Substitutions in a minibinder against a DUF305 domain-containing protein

The starting design is a 63-residue minibinder that rests its strands and loops against several helices and a long loop of a DUF305 domain-containing protein. All structures and binding effects here are computed, not measured, and may be mistaken.

Target sequence: MFLQMMYPHHAQAVEMAKLVPTRSQNQQVKDLATAIENAQAPEMQQMTTLLAGFGKPAPSATMSHSMPGLMTPQQMTELTGLSGAAFDKMWLQMMVEHHQGAITMANDELKNGTNADAKKMAEAIIAAQQGEIATMNGMLAKM

Starting binder sequence: MTILKFYIRGVPMLGRLEDGKLIERMEGAEFEWMYTEEELRILAPKSKDNEIIYNAYKILKAQ

Computed backbone of the complex, before any changes:
Amino acid sequence: MFLQMMYPHHAQAVEMAKLVPTRSQNQQVKDLATAIENAQAPEMQQMTTLLAGFGKPAPSATMSHSMPGLMTPQQMTELTGLSGAAFDKMWLQMMVEHHQGAITMANDELKNGTNADAKKMAEAIIAAQQGEIATMNGMLAKM
Amino acid sequence: MTILKFYIRGVPMLGRLEDGKLIERMEGAEFEWMYTEEELRILAPKSKDNEIIYNAYKILKAQ
Repeated sequence: MFLQMMYPHHAQAVEMAKLVPTRSQNQQVKDLATAIENAQAPEMQQMTTLLAGFGKPAPSATMSHSMPGLMTPQQMTELTGLSGAAFDKMWLQMMVEHHQGAITMANDELKNGTNADAKKMAEAIIAAQQGEIATMNGMLAKM
Repeated sequence: MTILKFYIRGVPMLGRLEDGKLIERMEGAEFEWMYTEEELRILAPKSKDNEIIYNAYKILKAQ
């Protein structure tokens, strides 16, 4: 369950990151979006590999609209229509919320999960995304 | 297979209807939102400005 939910959650983060190059003129936001995309694609590959090791099919980028921290289509279309400082602020706010949702799911895996490799991934996700939240909150404080 | 395309806030959004469900995505994106028919029944009255959800429900209800 954890890997199957986290995969599409990551896929949305990648889609959010892809909005940045054409909408932001803030180099710190651009660099962060690149870092997020570069970190999350390998994690998505690891999720596929772990699921295959459990005899499970490759995960889908399709998710129920009600998952923790997931952006709705309304939020994504609103973000997509912004540029400049307004885009940067909304993107950072949305990405913090999105990361908090991922951390909630990863903590649940640490508490309730039984697989050591999945738990190790959950630990890595928490550590990396807590660091990214601190970075994003720092940027938001300067806005 | 029914395919819907609408511009929502200027964004080209795609929807496909599969087995009584709506699968929605931004054109060119990998991530997809999935809605069951029951979720669409609940959301459609609240989603007049999301033409994908609104029209998907109308099509499914007409079947």

Binder Glu32 and Met34 pair their backbones with the target loop at Ala61 and Met63. Binder Phe31 lies against target Pro8, Gln12, Met63 and Leu70, while binder Trp33 meets target His65, Thr72, Pro73 and Met76 and hydrogen-bonds to the backbone of target Met71. Each round alters the working design, the best binder so far.

1. What follows from Thr2Ile in a loop together with Met26Pro in strand 3? The variant is a poorer predicted binder, with no reliable placement on the target. Thr2 has no steady contact, whereas Met26 rests on target Met76. Proline lacks a backbone NH and may distort the strand, though the effects of the two substitutions cannot be separated.

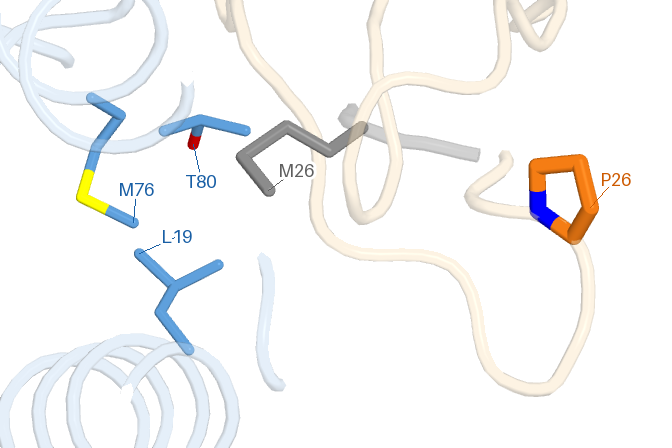
Met26Pro overlaid on the earlier pose, with the old side chain gray, the new one orange, and target Leu19, Met76 and Thr80 blue. These views use one predicted model apiece and draw its polar contacts as dashes; some don't hold up in repeat predictions, and the text doesn't count them.

2. How does the binder fare with Met13Thr, Glu24Tyr and Trp33Leu in its strands, plus Glu30Tyr in a loop? The modelled interaction gets weaker, and the pose becomes uncertain. Beforehand, Met13 grazes the target, Glu24 meets target Pro73, and Glu30 meets target Glu15 and Ala61. Leucine cannot supply Trp33's broad ring or side-chain hydrogen bond, making it one plausible cause among four.

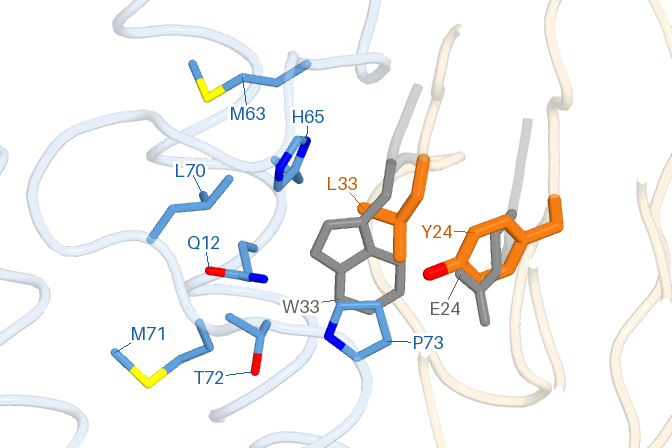
Trp33Leu and Glu24Tyr overlaid on the earlier pose, near target His65, Met71, Thr72 and Pro73.

3. What about Met13Leu in strand 2 with Asn50Gln in helix 2? This is a poorer predicted binder. Met13 only brushes target Pro73 and Thr77, as Asn50 does target Gln74. Both substitutions are conservative, and such light contacts do not explain why the variant has no dependable pose.

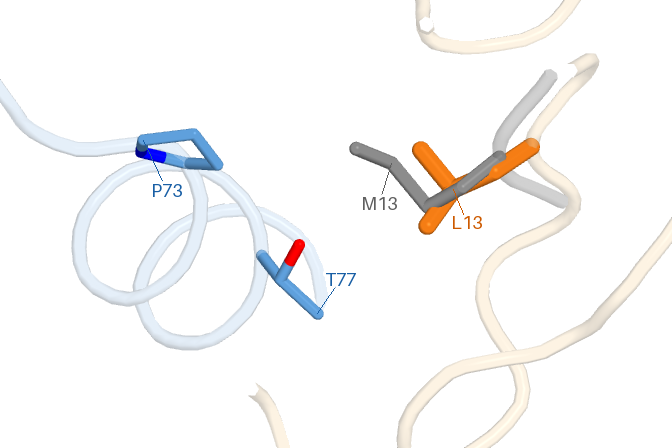
Met13Leu beside target Pro73 and Thr77.

4. What happens when Glu24Tyr is paired with Trp33Phe in strand 4? The modelled interaction weakens, leaving no trustworthy pose. Phenylalanine is aromatic but lacks the ring NH that tryptophan can offer to target Met71. That suggests a need for tryptophan, although both rounds that replace it also put tyrosine at binder position 24.

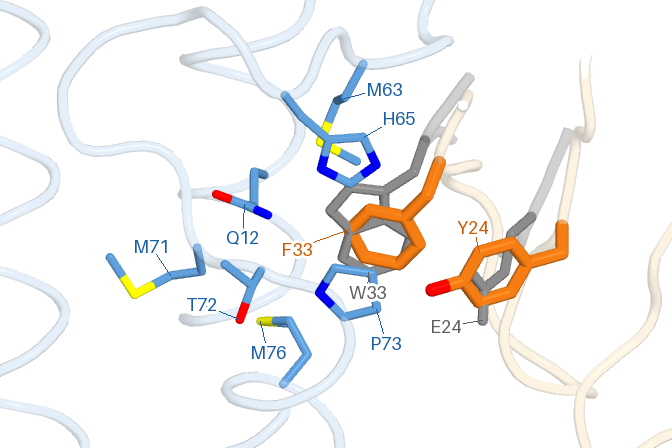
Trp33Phe and Glu24Tyr with target His65, Met71, Pro73 and Met76.

5. How do Arg9Lys in a loop and Met26Ile in strand 3 affect the binder? They give a better predicted binder, which becomes the working design. Ile26 keeps methionine's contact with target Met76, while Lys9 touches target Thr77 and Glu78 more lightly than arginine did. Binder Glu30 loses its backbone hydrogen bond to target Glu15, and binder Glu39 eases off target His65. The contacts do not explain the gain; perhaps isoleucine, which favors strands, steadies the sheet.

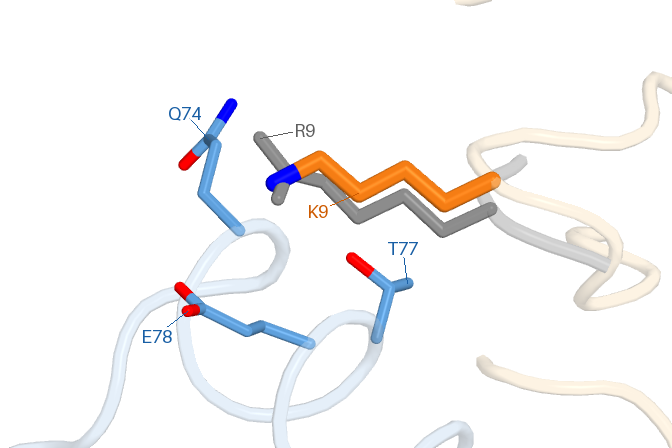
Arg9Lys beside target Gln74, Thr77 and Glu78.

6. What does the loop substitution Ala29Gly do alone? The modelled interaction gets much weaker, and the binder cannot be placed with confidence. Ala29 rests against target Glu15. Glycine removes its methyl group and frees the backbone, which in this design may unsettle the loop carrying binder Phe31 and Glu32.

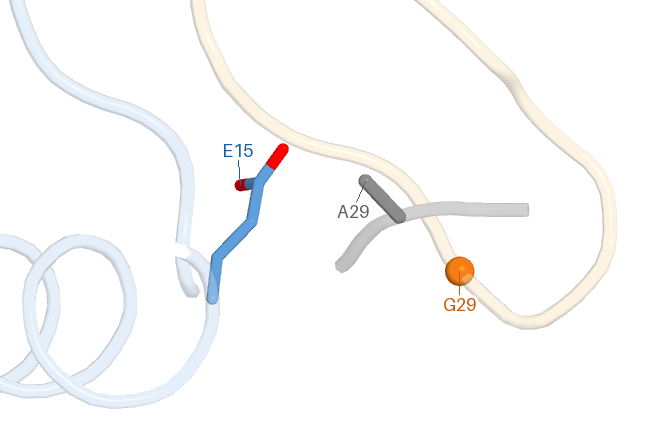
Ala29Gly overlaid on the earlier pose, beside target Glu15.

7. What comes of Glu32Leu in that loop with Tyr35Ser in strand 4? The result is a much poorer predicted binder with no settled pose. Besides pairing its backbone with the target, Glu32 touches and hydrogen-bonds to target Thr62, and Tyr35 leans on target His65. Leucine's side chain cannot hydrogen-bond and serine has no ring, so either loss could matter.

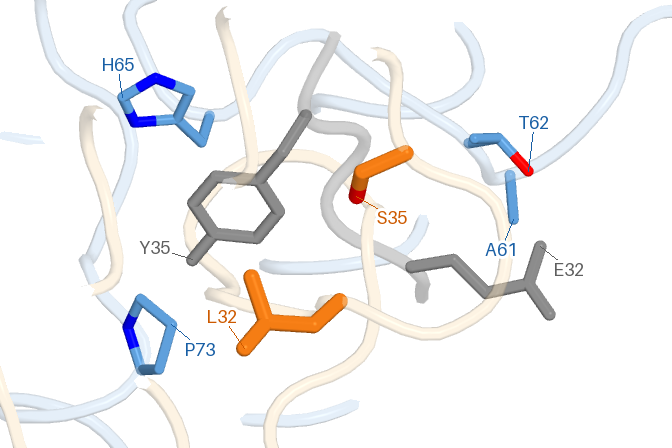
Glu32Leu and Tyr35Ser overlaid on the earlier pose, with target Ala61, Thr62, His65 and Pro73.

8. How does Phe31Leu, in the same loop, turn out? It makes a much poorer predicted binder, whose placement is unclear. Phe31 spans target Pro8 and Gln12 on a helix and target Met63 and Leu70 on the loop. Leucine is also hydrophobic, so the ring's size and flat shape are probably what suit this site.

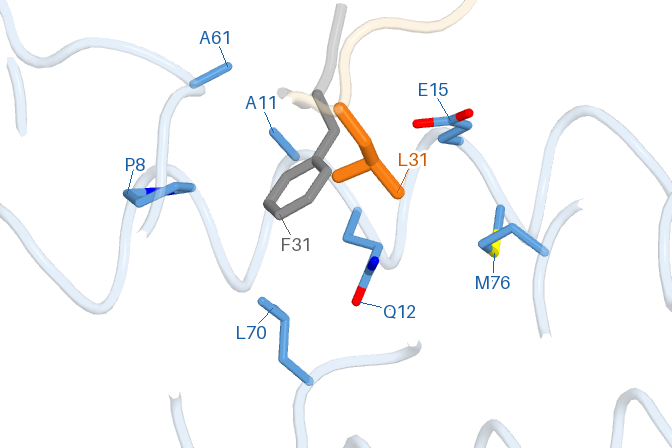
Phe31Leu overlaid on the earlier pose, among target Pro8, Gln12, Glu15 and Leu70.

9. What if strand 3 takes Arg25Gly and Ile26Lys? The modelled interaction becomes far weaker, and no reliable pose emerges. Arg25 has no lasting target contact, but Ile26 sits against target Met76. Lysine would bring a charge to that nonpolar contact, while glycine may loosen the strand; this round cannot tell the two apart.

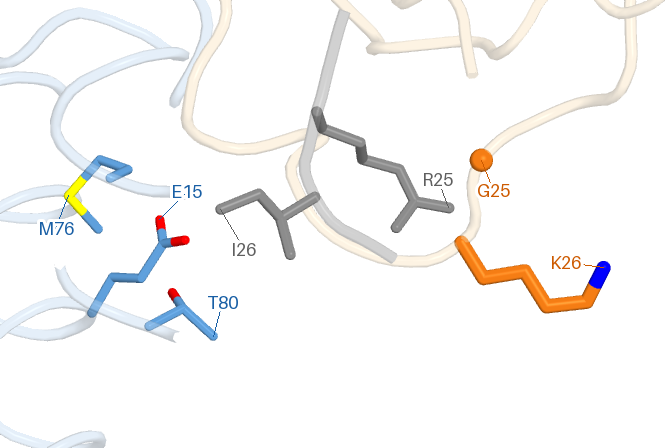
Ile26Lys and Arg25Gly overlaid on the earlier pose, with target Glu15, Met76 and Thr80.

10. Where do Val11Gln in strand 2 and Leu43Asn in helix 1 lead? They yield a much poorer predicted binder of uncertain orientation. Val11 fits against target Thr77 and Thr80, while Leu43 only skims target His65. Replacing both with polar amides may spoil the threonine contacts, the binder's own packing, or both.

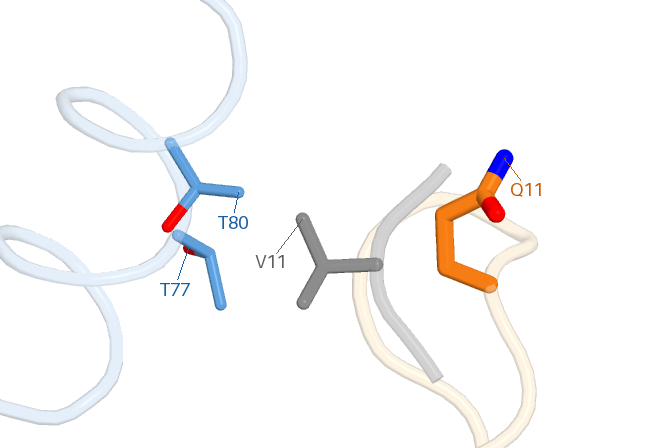
Val11Gln overlaid on the earlier pose, beside target Thr77 and Thr80.

11. What is the effect of Glu39Leu in helix 1? The modelled interaction gets much weaker, and the pose is unresolved. Glu39 only grazes target Ser64, His65 and Ser66. Leucine may be a poor match for this polar patch, though the contacts hardly account for so large a change.

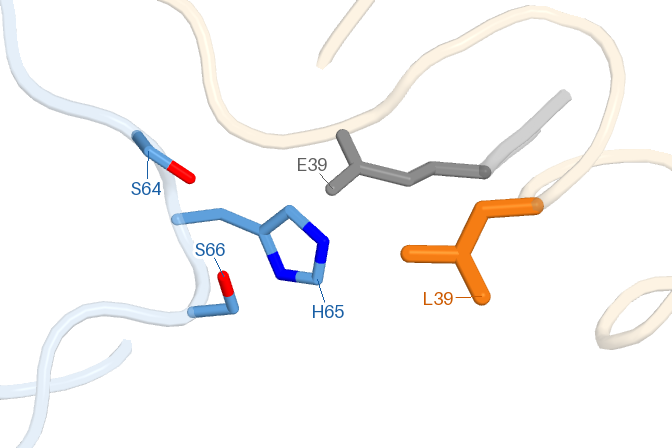
Glu39Leu overlaid on the earlier pose, near target Ser64, His65 and Ser66.

12. How do Leu43Phe in helix 1 and Asn50His in helix 2 perform together? They produce a far poorer predicted binder that lacks a convincing placement. The original residues lightly touch target His65 and Gln74, respectively. Bulkier rings might crowd the fold or the interface edge, but the contacts leave the cause open.

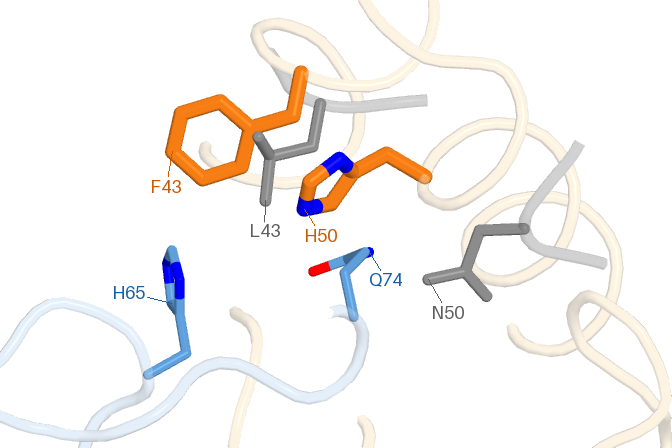
Leu43Phe and Asn50His overlaid on the earlier pose, with target His65 and Gln74.

13. What does Glu24Ile do in strand 3? The modelled interaction gets much stronger, and this becomes the working design. Both side chains lie against target Pro73, but isoleucine probably suits that nonpolar ring better than a charged carboxylate does. Elsewhere, binder Lys9 settles onto target Thr77 and Glu78, and binder Glu39 gains a hydrogen bond to target His65, while binder Met34 loses its packing against target Thr62.

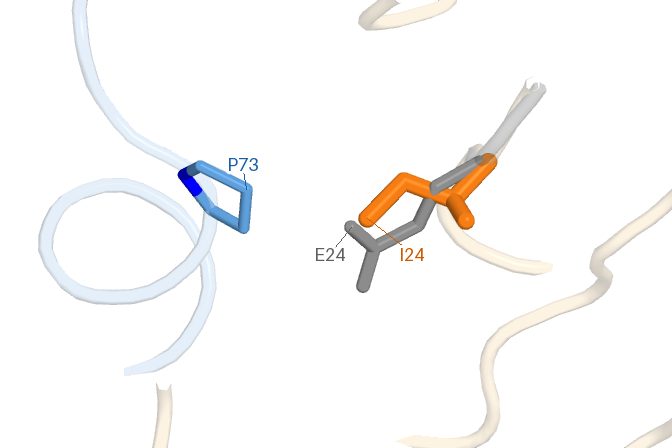
Glu24Ile beside target Pro73.

14. What about Ile26Glu, two places along the strand? It gives a much poorer predicted binder. Ile26 now presses on target Met76 and Thr77, whereas glutamate only brushes those residues and target Thr80. This isolated substitution suggests that the site needs nonpolar packing, in keeping with the round that included lysine here.

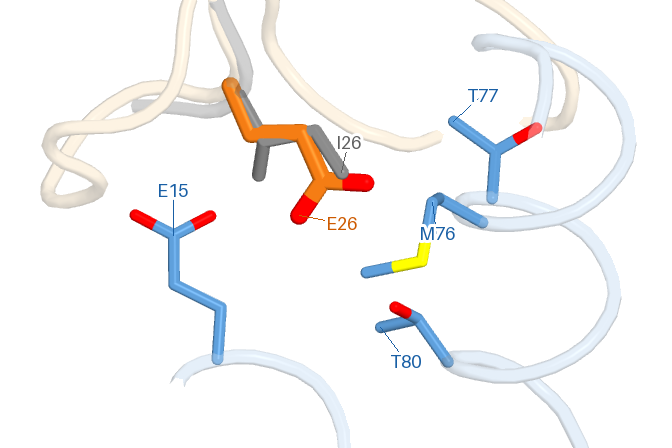
Ile26Glu with target Glu15, Met76, Thr77 and Thr80.

15. How does the binder respond to Asp49Ser in helix 2? The modelled interaction is about the same, so the working design keeps aspartate. Either residue contacts target Gln74. Binder Lys9 gains a salt bridge to target Glu78 but loses its packing against target Thr77, and hydrogen bonds disappear from binder Glu39 to target His65 and from binder Asn50 to target Gln74. These shifts may roughly cancel.

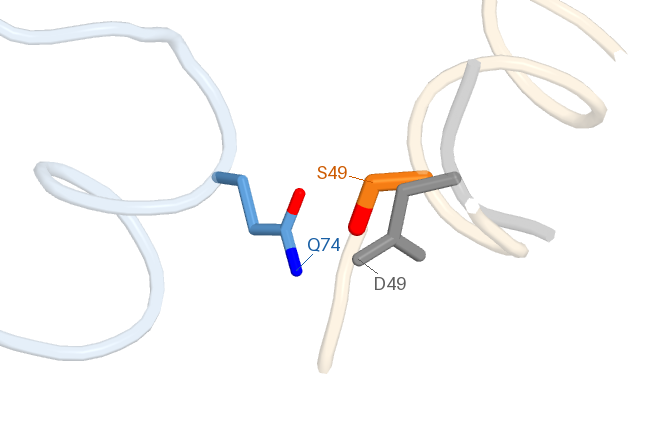
Asp49Ser beside target Gln74.

16. What results from combining Ala29Gly in the loop, Glu38Arg in helix 1, and Ile53Met and Tyr57Phe in helix 2? The variant is a better predicted binder, and all four are kept. Met53 retains isoleucine's contact with target Pro73, Gly29 touches target Glu15 less than alanine did, and positions 38 and 57 have no steady target contact before or after. Binder Lys9 gains target Gln74 and binder Tyr35 gains target Pro73. Meanwhile, binder Phe31 comes off target Met63, binder Trp33 comes off target His65, and binder Met34 loses its backbone bond to target Met63. A closer fit around Pro73 may help, but no single substitution can take credit. Since Ala29Gly alone was costly in round 6, its effect appears to depend on the surrounding sequence.

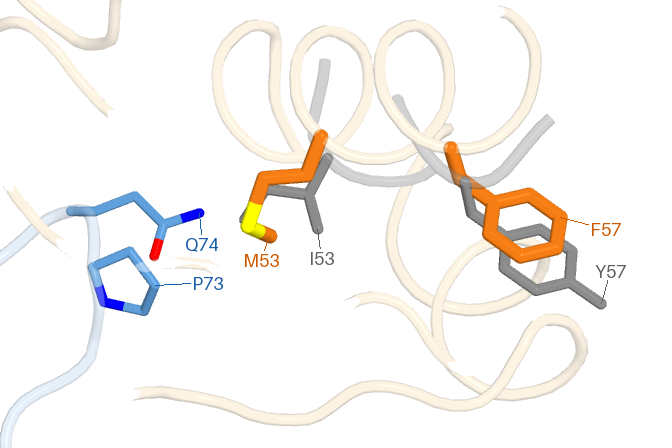
Ile53Met and Tyr57Phe with target Pro73 and Gln74.

The design from round 16 is the best overall and a much better predicted binder than the start. It carries Arg9Lys, Glu24Ile, Met26Ile, Ala29Gly, Glu38Arg, Ile53Met and Tyr57Phe, and its interface is modelled with confidence.

Final binder sequence: MTILKFYIKGVPMLGRLEDGKLIIRIEGGEFEWMYTERELRILAPKSKDNEIMYNAFKILKAQ

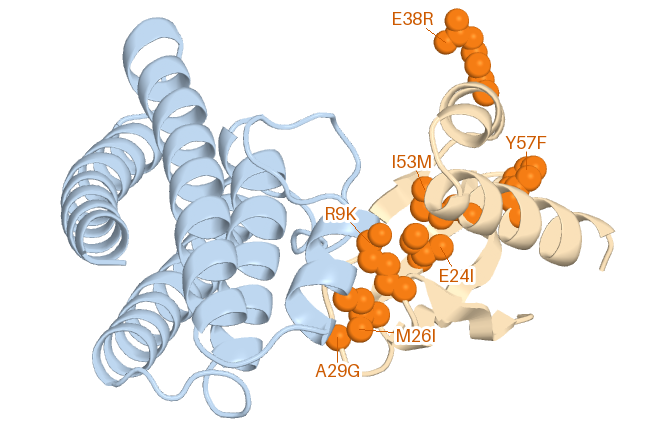
The final complex, with the target pale blue, the binder pale orange, and side chains that differ from the start as orange spheres.

The predictions favor nonpolar side chains along the target helix from Pro73 to Thr80: binder Ile24 on Pro73, Ile26 on Met76 and Thr77, and Ile8 and Val11 around Thr77. The two isoleucines of strand 3 have the clearest support, each tested by a single substitution. Binder Tyr35 and Met53 add cover over target Pro73, while polar binder Lys9, Asp49 and Asn50 meet target Gln74.

Along the target loop, the predictions favor a binder with an aromatic ring at 31 and, on less direct evidence, tryptophan at 33 and a residue at 32 that pairs its backbone with the loop and hydrogen-bonds to target Thr62. They argue against charge at binder positions 24 and 26 and against leucine at 31 or 39. Proline or glycine in strand 3 is suspect, though seen only in paired substitutions, and glycine at 29 is tolerated only in the company of other changes.